The target was Maestro heat-like repeat family member 5 isoform X1, from Laurasiatheria.

Target sequence: MEILGDILHRLGTQGVGAISLKMAQHLLPLFENEKEGVRGGAIFLYGDVIYSGGKKFRQALKSHAFQALVPLLFHLADSCPDVVMKTKLTFLRCAILLKWEFRKELFGKLAWGRGLGAENDILIYMVESNFGNYHQFLMRALVYLVSPDRHLKLVAMKFIGGLLQDYFADLCFCLKKGDVSTLRKYLELLEQDPDSESRKFYKSFFEDVVELSQYVT

Starting binder sequence: DDDDDSEEIYLAAFEAAFAFYDAAANDGDDDLAEEYEKKLSKLKKKSGDEKFIKKFKKKLEKLKDADDDEFSDVLEDLIDFIYDFAKDNN

Folding the sequences together gives this model.
């Protein structure tokens, strides 16, 4: 945290690229900080890092941008309006770096303040544009099933449920035994969760996860 | 030192840009047009620079009119324009 101001000061120089990679690594976990100022600042600065570090380190930053997609998608539903705005900007900068053909349509969907429909379109694009790698989105989403923020939990359940429902066969092909074990462990935490939506999600999808175990090698 | 002032201008500009685009996509929606005018008024107040606002609005029209091939270049030009203004007034 104490180095965030130093990063902004240094972004205008040629040495920024290597610092950008380290900063992206440290900023991503802060997206989940309980303090809205910290999480919003981390999200905002992540976007600056993606933009400012780009030309020399474009390929390495693409990996970081890819890893941020799910957290950013979920923070579009953040309870803090300032965090939502910072998330929109950073999501756009990631999409630009990743050279999404969906960039103009994405801007329009982010501009419109209505929730789930826009998020579903973004989800479909994320999956279909990253065929062979979108299973990583599933794995990134799992930690949100136990988020203390109920909005993020609900968005994660919709996302993971949608993947299990609509892309099951592809997940059988893409996931490894360790991935399915991890997925199963997260769902098992929901069986006795105080939140009835979490328990409903468990009942709806646990057997699908057991079935995945039978197909992955 | 004054990162909060630069951030406030930056965020107000992007709030206005998103509100503009939403209003343009939904022509005739008075609530969206009003929301844009509120965000633009907030940006005018924070920036204190009428030349900046005039150029900003022109770049928003370019963004609205950009085709898919041009969109990223036009958006990055808008982002750079906002950054340069926010840095120069820090």
């Amino acid at each position: 945290m104490e180095i965030l101001g130093d990063i902004l000061h240094r972004l205008g120089t040629q040495g920024v690229g290597a610092i950008s990679l380290k900063m992206a690594q440290h900023l991503l976990p802060l997206f989940e900080n309980e303090k809205e100022g910290v999480r919003g600042g981390a999200i905002f600065l992540y976007g600056d890092v993606i933009y400012s570090g780009g030309k020399k380190f474009r390929q390495a930053l693409k990996s970081h941008a890819f890893q941020a997609l799910v957290p950013l998608l979920f923070h579009l539903a953040d309870s803090c309006p300032d965090v939502v705005m910072k998330t929109k900007l950073t999501f756009l900068r990631c999409a630009i770096l990743l050279k999404w053909e969906f960039r103009k349509e994405l801007f329009g969907k982010l501009a419109w303040g209505r929730g789930l429909g826009a998020e579903n379109d973004i989800l479909i694009y994320m999956v279909e544009s990253n065929f062979g790698n979108y299973h990583q989105f599933l794995m990134r989403a799992l930690v949100y099933l136990v988020s203390p923020d109920r909005h993020l939990k609900l968005v994660a359940m919709k996302f993971i449920g949608g993947l299990l429902q609509d892309y099951f066969a592809d997940l059988c092909f893409c996931l490894k035994k360790g991935d399915v074990s991890t997925l199963r462990k997260y769902l098992e935490l929901l069986e006795q969760d105080p939140d009835s939506e979490s328990r409903k999600f468990y009942k709806s999808f646990f057997e699908d996860v057991v079935e995945l175990s039978q197909y992955v090698t | 030192d004054d990162d909060d002032d630069s951030e406030e201008i930056y965020l107000a500009a992007f709030e206005a840009a998103f509100a503009f685009y939403d209003a343009a996509a939904n022509d005739g929606d008075d609530d969206l047009a009003e929301e844009y005018e509120k965000k633009l008024s907030k940006l005018k107040k924070k920036s204190g620079d009428e030349k900046f606002i005039k150029k900003f609005k022109k770049k928003l029209e370019k963004l609205k009119d950009a085709d898919d091939d041009e969109f990223s270049d036009v958006l990055e030009d808008l982002i750079d324009f906002i950054y340069d203004f926010a840095k120069d007034n820090n």

All structures and binding outcomes described here were predicted by computation, and none was measured in an assay.

## Mutant 1: F18S/D67A

F18S/D67A gave a predicted loss against the starting design, which served as the first template. In helix 1 of the binder, F18 had nestled among target M85, K88, L92, F107, L110 and A111, whereas loop residue D67 only grazed target K104. The mutant could not be placed reliably on the target. Removing a large ring from a hydrophobic site was the likelier cause, although the replacements were not tested separately.

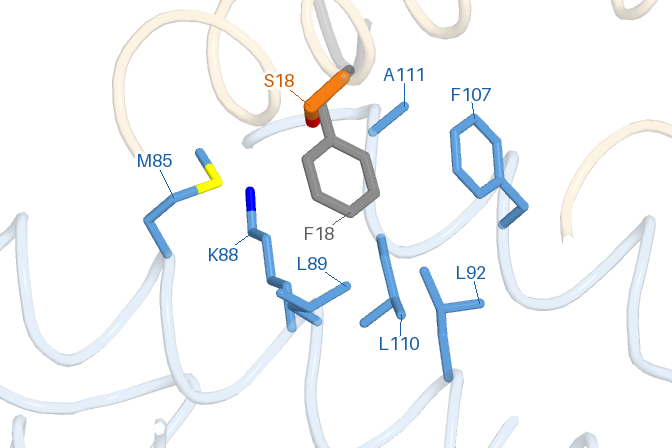
F18S laid onto the template's pose near target M85, L92 and F107, with the old side chain gray, the new one orange and target residues blue. Each close-up shows one of several predicted models, with close polar atoms joined by dashes; a bond that most other predictions lack is treated as absent in the text.

## Mutant 2: Y10W

With Y10W, predicted binding was essentially unchanged. The helix 1 tyrosine had rested against target F44, and tryptophan kept that contact while also reaching L89. The extra ring surface apparently fitted without adding much, and the template was retained.

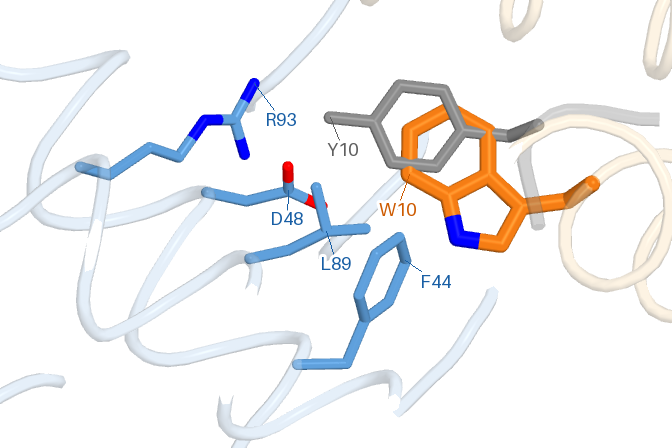
Y10W beside target F44, D48, L89 and R93.

## Mutant 3: E15D/Y21R

A large predicted loss followed E15D/Y21R. Both positions lay in helix 1, where E15 had touched target M85 near the similarly charged D82, and Y21 had covered target F107, G108 and A111. No dependable pose emerged. A flexible, charged arginine may have suited that nonpolar patch poorly, but its effect could not be separated from that of E15D.

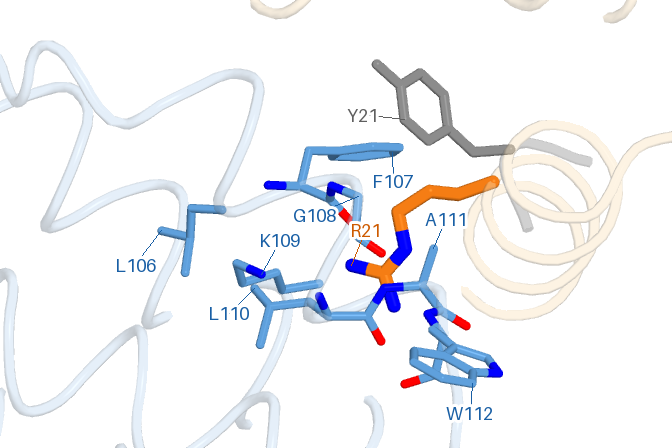
Y21R laid onto the template's pose near target F107, G108 and A111.

## Mutant 4: Y21L

Y21L produced a predicted loss. The tyrosine's contacts with target F107, G108 and A111 gave way to an uncertain binding arrangement. Since leucine is also hydrophobic, the result suggested that this patch needed something more specific, perhaps a flat ring lying over the surface exposed at the glycine.

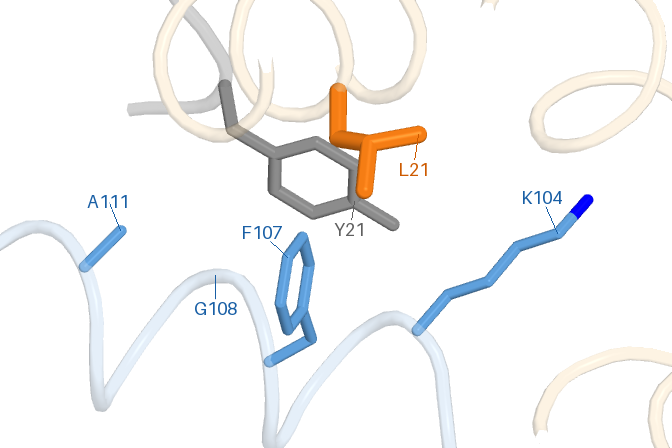
Y21L near target K104, F107, G108 and A111.

## Mutant 5: D80W

D80W made no appreciable difference to predicted binding. Like the aspartate in helix 4, tryptophan hydrogen-bonded to target Y51, and it also leaned against that ring. Binder Y10 gained contact with target R93, and binder I79 with Y51. These additions brought no evident benefit, so D80 stayed.

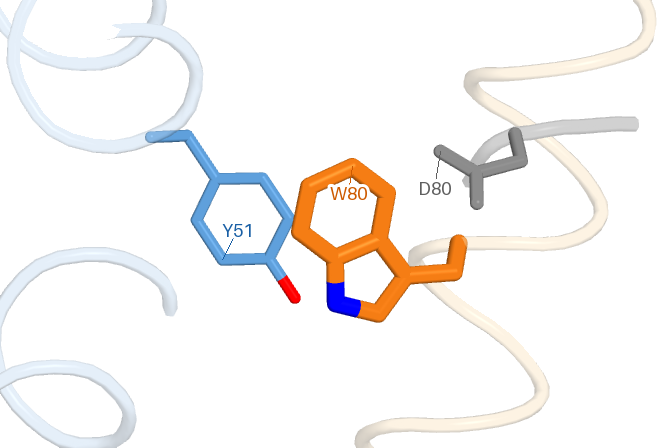
D80W beside target Y51.

## Mutant 6: Y21V/E76A

The pair Y21V/E76A led to a predicted loss. It removed both the ring over target F107, G108 and A111 and the helix 4 glutamate that had lain against target I96, and the mutant's placement was uncertain. A short, branched valine plausibly covered the patch poorly, as suspected for leucine, though E76A may have contributed.

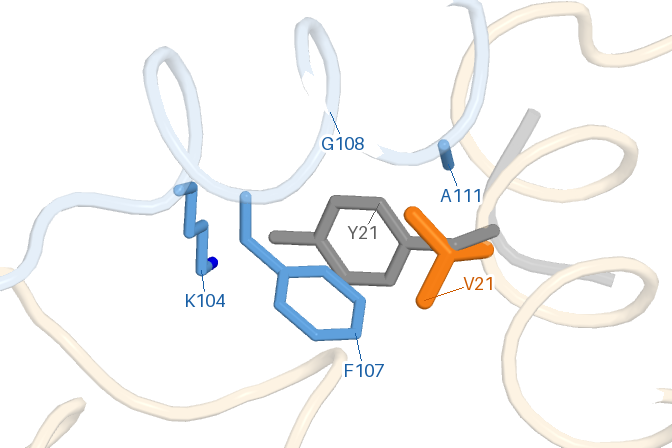
Y21V near target K104, F107, G108 and A111.

## Mutant 7: E15H

Predicted binding held steady with E15H. Histidine preserved the contact with target M85 and removed the negative charge close to target D82. Relieving that repulsion was evidently insufficient in itself, and the template remained as it was.

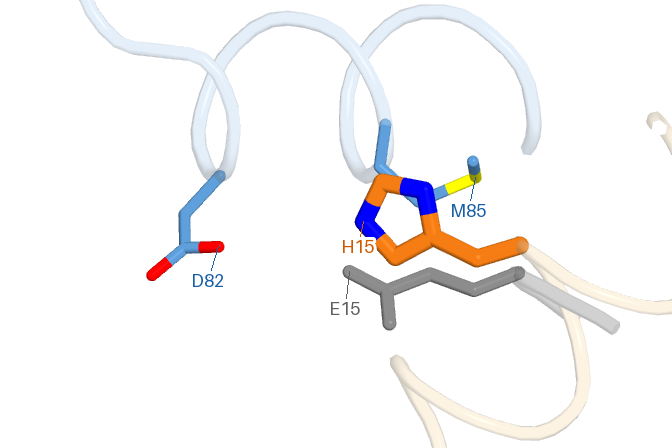
E15H beside target D82 and M85.

## Mutant 8: D1S/E15D

D1S/E15D yielded a predicted gain and became the template. Position 1, at the binder's N-terminus, made no lasting target contact with either side chain. The shorter D15 still touched target M85, but its charge no longer sat close to D82. Meanwhile, binder Y21 lost contact with target A111, L75 with target F107, and S72 its hydrogen bond to target R103.

Reduced repulsion may have helped, but histidine had achieved that without benefit, so the contacts did not fully explain the gain. The result did point toward Y21R as the main liability in mutant 3.

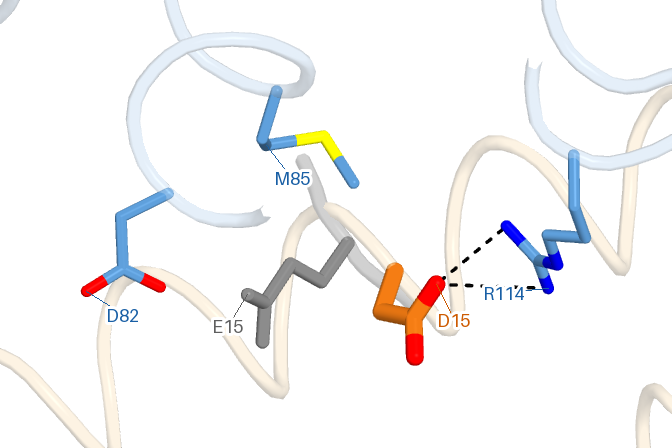
E15D near target D82, M85 and R114.

## Mutant 9: K87E

The charge reversal K87E was neutral in the prediction. Lysine in helix 4 had formed salt bridges with target E2 and D6, whereas glutamate hydrogen-bonded to target H9. Binder L75 also regained target F107, and binder E7 was no longer close to the like charge of target E2. These changes may have offset one another, and K87 was kept.

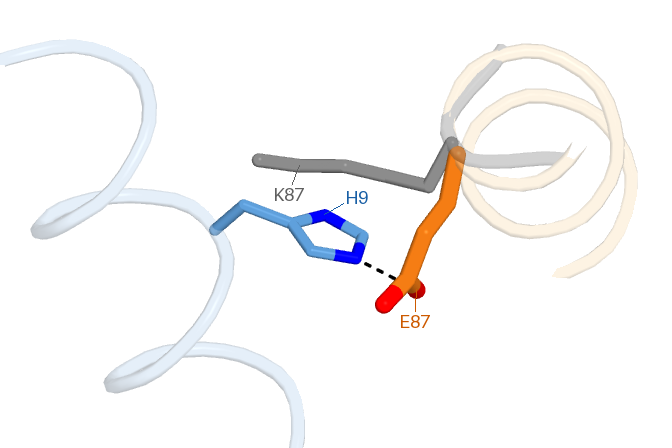
K87E near target H9, with the template laid onto the mutant's pose.

## Mutant 10: I79L

I79L brought a predicted gain and was carried forward. Isoleucine in helix 4 had pressed against target R93, while leucine only brushed Y51, L89 and I96. The binder shifted, however, bringing its E7 against target F44 and away from target E2, and allowing its Y10 to touch target L89 and hydrogen-bond to R93. Binder L11 lost contact with target D82, and binder D68 lost a backbone hydrogen bond with target R103. Moving the side chain's branch point probably helped by reseating the binder rather than through leucine's own contacts.

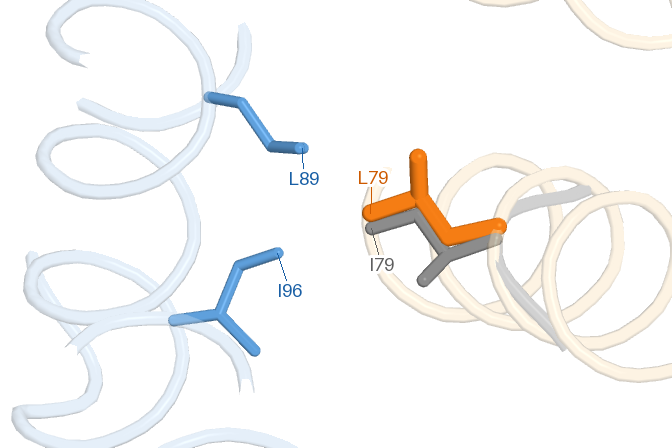
I79L near target L89 and I96, with the template laid onto the mutant's pose.

## Mutant 11: L63F

For L63F the outcome was a large predicted loss. Both side chains reached target F107 from helix 3. In the mutant, binder D22 lost target A111, and binder D3 came near the like charge of target D6. These modest changes hardly accounted for the outcome, although a rigid ring may have crowded a site already shared with binder F18, Y21 and F71.

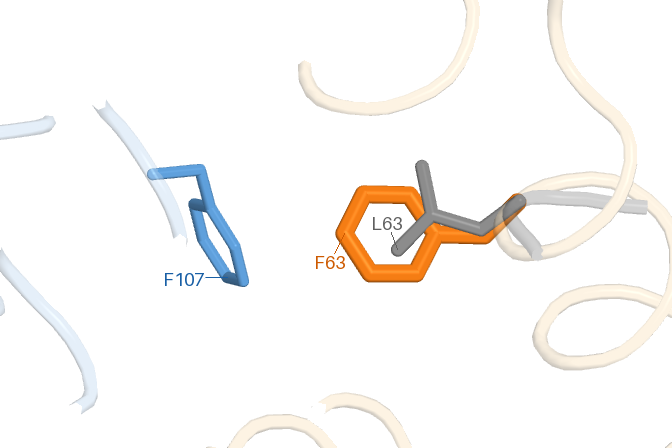
L63F beside target F107.

## Mutant 12: N26W/A66Y

N26W/A66Y resulted in a large predicted loss. Both replacements put bulky rings into binder loops. N26 had lacked a stable target contact and W26 merely skimmed target W112, while Y66 kept the backbone hydrogen bond that A66 had made to target K104. The contacts left the loss unexplained, though either ring might have disturbed its loop.

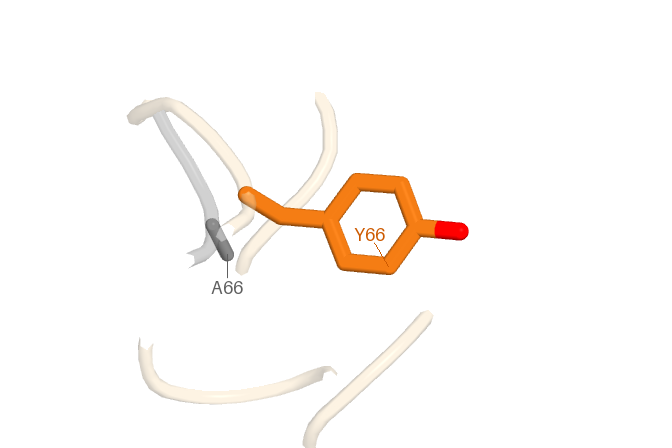
A66Y, with no target residue near enough to be drawn.

## Mutant 13: Y83W/N90T

A predicted loss accompanied Y83W/N90T. In helix 4, Y83 had lain against target Y51 and hydrogen-bonded to S52, whereas tryptophan contacted H9 and D48 instead. At the binder's C-terminus, threonine gave up the asparagine's faint contact with target T13. Binder L79 gained target Y51, but binder D3 and D4 approached the acidic target residues D6 and E2. The lost tyrosine interactions and added repulsion could both have mattered.

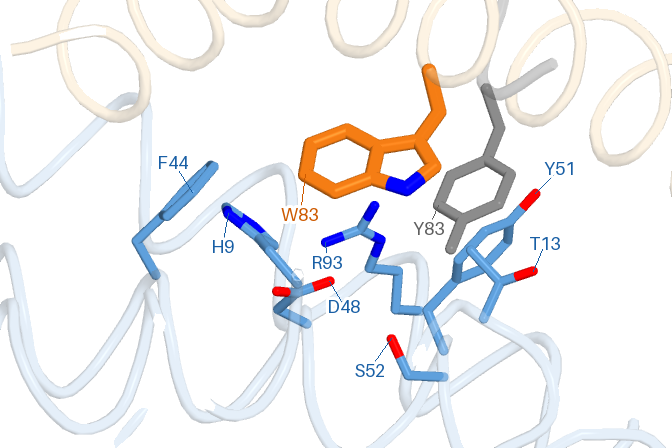
Y83W among target H9, D48, Y51 and S52.

## Mutant 14: Y21F/K87L

Y21F/K87L registered a predicted loss. Phenylalanine retained the tyrosine's contacts with target F107 and G108 and added K104. Position 87 exchanged a contact with target T13 for one with H9, and binder D3 and D4 again lay near target D6 and E2. Both replacements removed polar groups, a hydroxyl and a charge, and the cost could not be assigned to either.

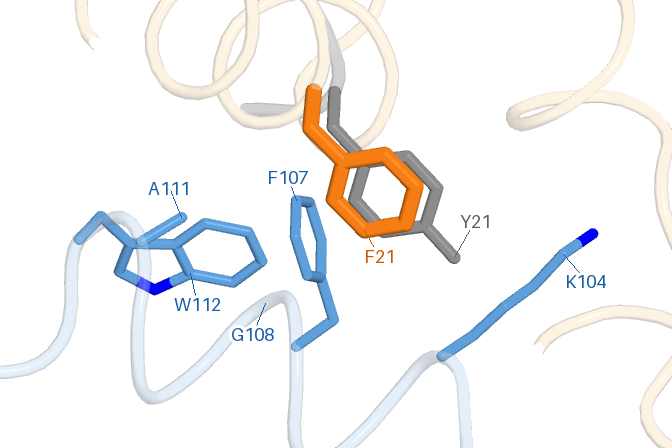
Y21F near target K104, F107 and G108.

## Mutant 15: Y10Q/F14V

Y10Q/F14V delivered a predicted gain and became the template. In helix 1, glutamine preserved the hydrogen bond to target R93 but gave up the tyrosine's packing against F44, L89 and R93. Valine kept target M85 and L89 while releasing K88 and L92. In helix 4, binder K87 gained a salt bridge with target D48, and binder L75 lost target L92. Smaller side chains may have let the helices settle more comfortably, although neither replacement could be credited alone.

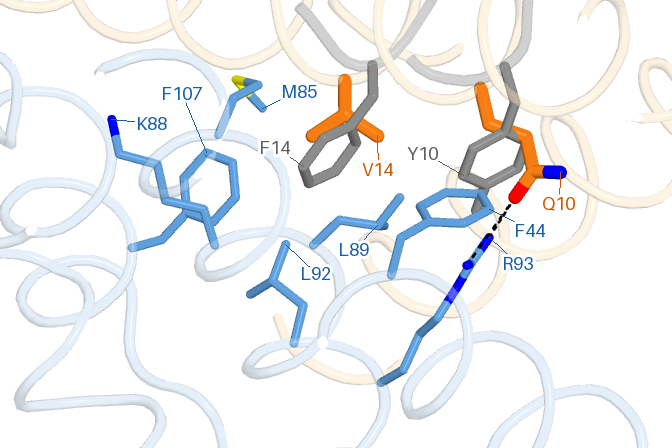
Y10Q/F14V near target F44, M85, L89 and R93.

## Mutant 16: E7I/Y83H

E7I/Y83H incurred a large predicted loss. Isoleucine in helix 1 still touched target F44 but could not reproduce the glutamate's salt bridge with K86. Histidine stayed against target Y51 but lacked the hydrogen bond that Y83 had made to D48 in this template. The nonpolar contacts thus survived, which implicated one or both of the lost polar interactions.

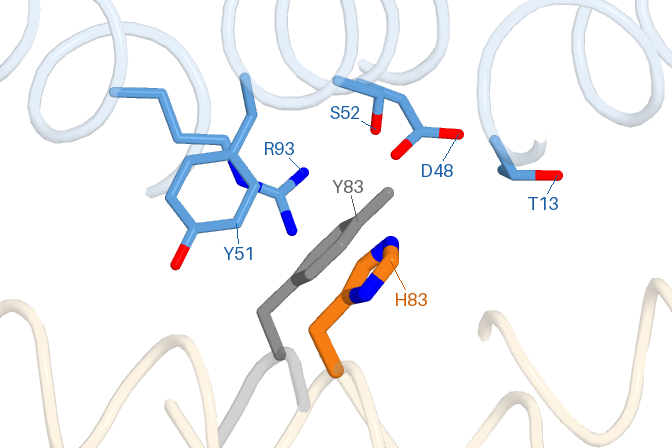
Y83H near target D48, Y51 and S52.

## Mutant 17: Y21H/Y83H

Y21H/Y83H left predicted binding about level, and the template was kept. H21 retained target F107 and traded G108 for K104, consistent with a preference for a flat ring bearing a polar group. H83 remained against target Y51 and hydrogen-bonded to S52 in place of D48, while binder L75 gained target I96. Tolerance of H83 here made E7I the stronger suspect in mutant 16, although H83 had made no such bond there.

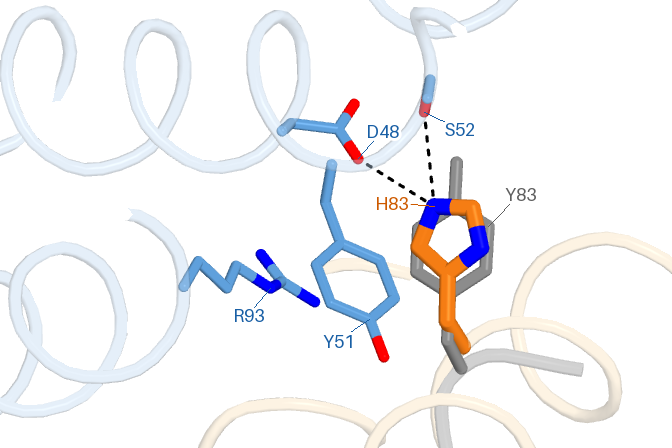
Y83H beside target D48, Y51, S52 and R93.

## Mutant 18: L11W/K87R

L11W/K87R gave a large predicted loss. Leucine in helix 1 had touched target F44 and K86, whereas tryptophan contacted M85 and K86, and binder V14 lost its contact with M85. Arginine kept the positive charge at position 87, but the salt bridge to target D48 disappeared and no persistent contact replaced it. Crowding by the tryptophan, the lost salt bridge or both may have been responsible.

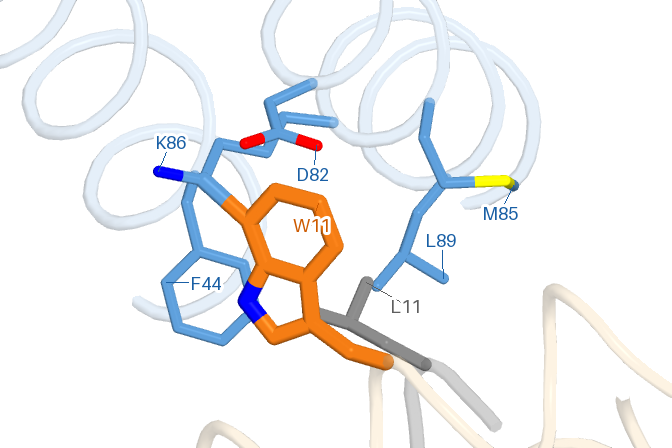
L11W among target F44, M85, K86 and L89.

## The final design and the target's preferences

The best design was mutant 15, which carried D1S/Y10Q/F14V/E15D/I79L. It represented a large predicted gain over the starting binder, and its interface was modelled with confidence.

Final binder sequence: SDDDDSEEIQLAAVDAAFAFYDAAANDGDDDLAEEYEKKLSKLKKKSGDEKFIKKFKKKLEKLKDADDDEFSDVLEDLLDFIYDFAKDNN

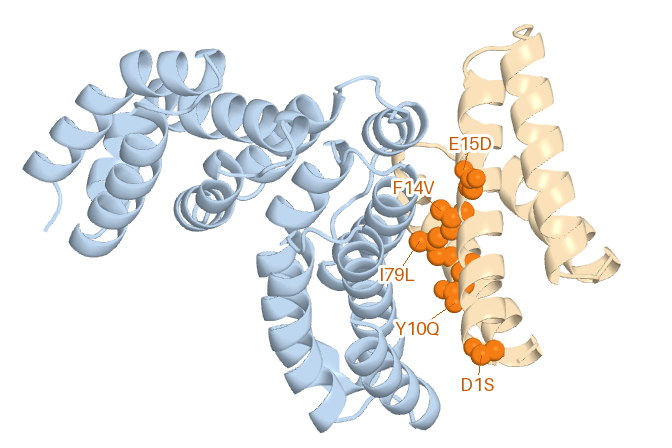
The final complex, with the target pale blue, the binder pale orange and side chains that differ from the start shown as orange spheres.

The predictions favored a hydrophobic center around target L92 and F107, covered chiefly by binder F18 with support from Y21, L63, F71, L75 and L79. Leucine was preferred to phenylalanine at binder position 63 and to isoleucine at 79. Position 21 appeared to suit a flat ring with a polar group, either tyrosine or, in one pairing, histidine. Along helix 1, the favored combination was of modest size, with Q10 hydrogen-bonding to target R93, L11 against target F44 and K86, and V14 and D15 against target M85.

Polar partners flanked this center. The predictions supported an acid at binder position 7 for target K86 and a hydrogen-bonding ring at 83 beside target Y51. Binder K87 paired with target D48 in the final pose, although glutamate had been tolerated there in an earlier template.

The main features to avoid were aliphatic side chains or arginine at binder position 21 and added bulk at 63. Mutants that removed F18 or E7, or put large rings at 11 or in the loops at 26 and 66, were also disfavored, though that evidence came from paired replacements. No mutant that introduced tryptophan gave a predicted gain, which suggested that this target rewarded fit more than side-chain size.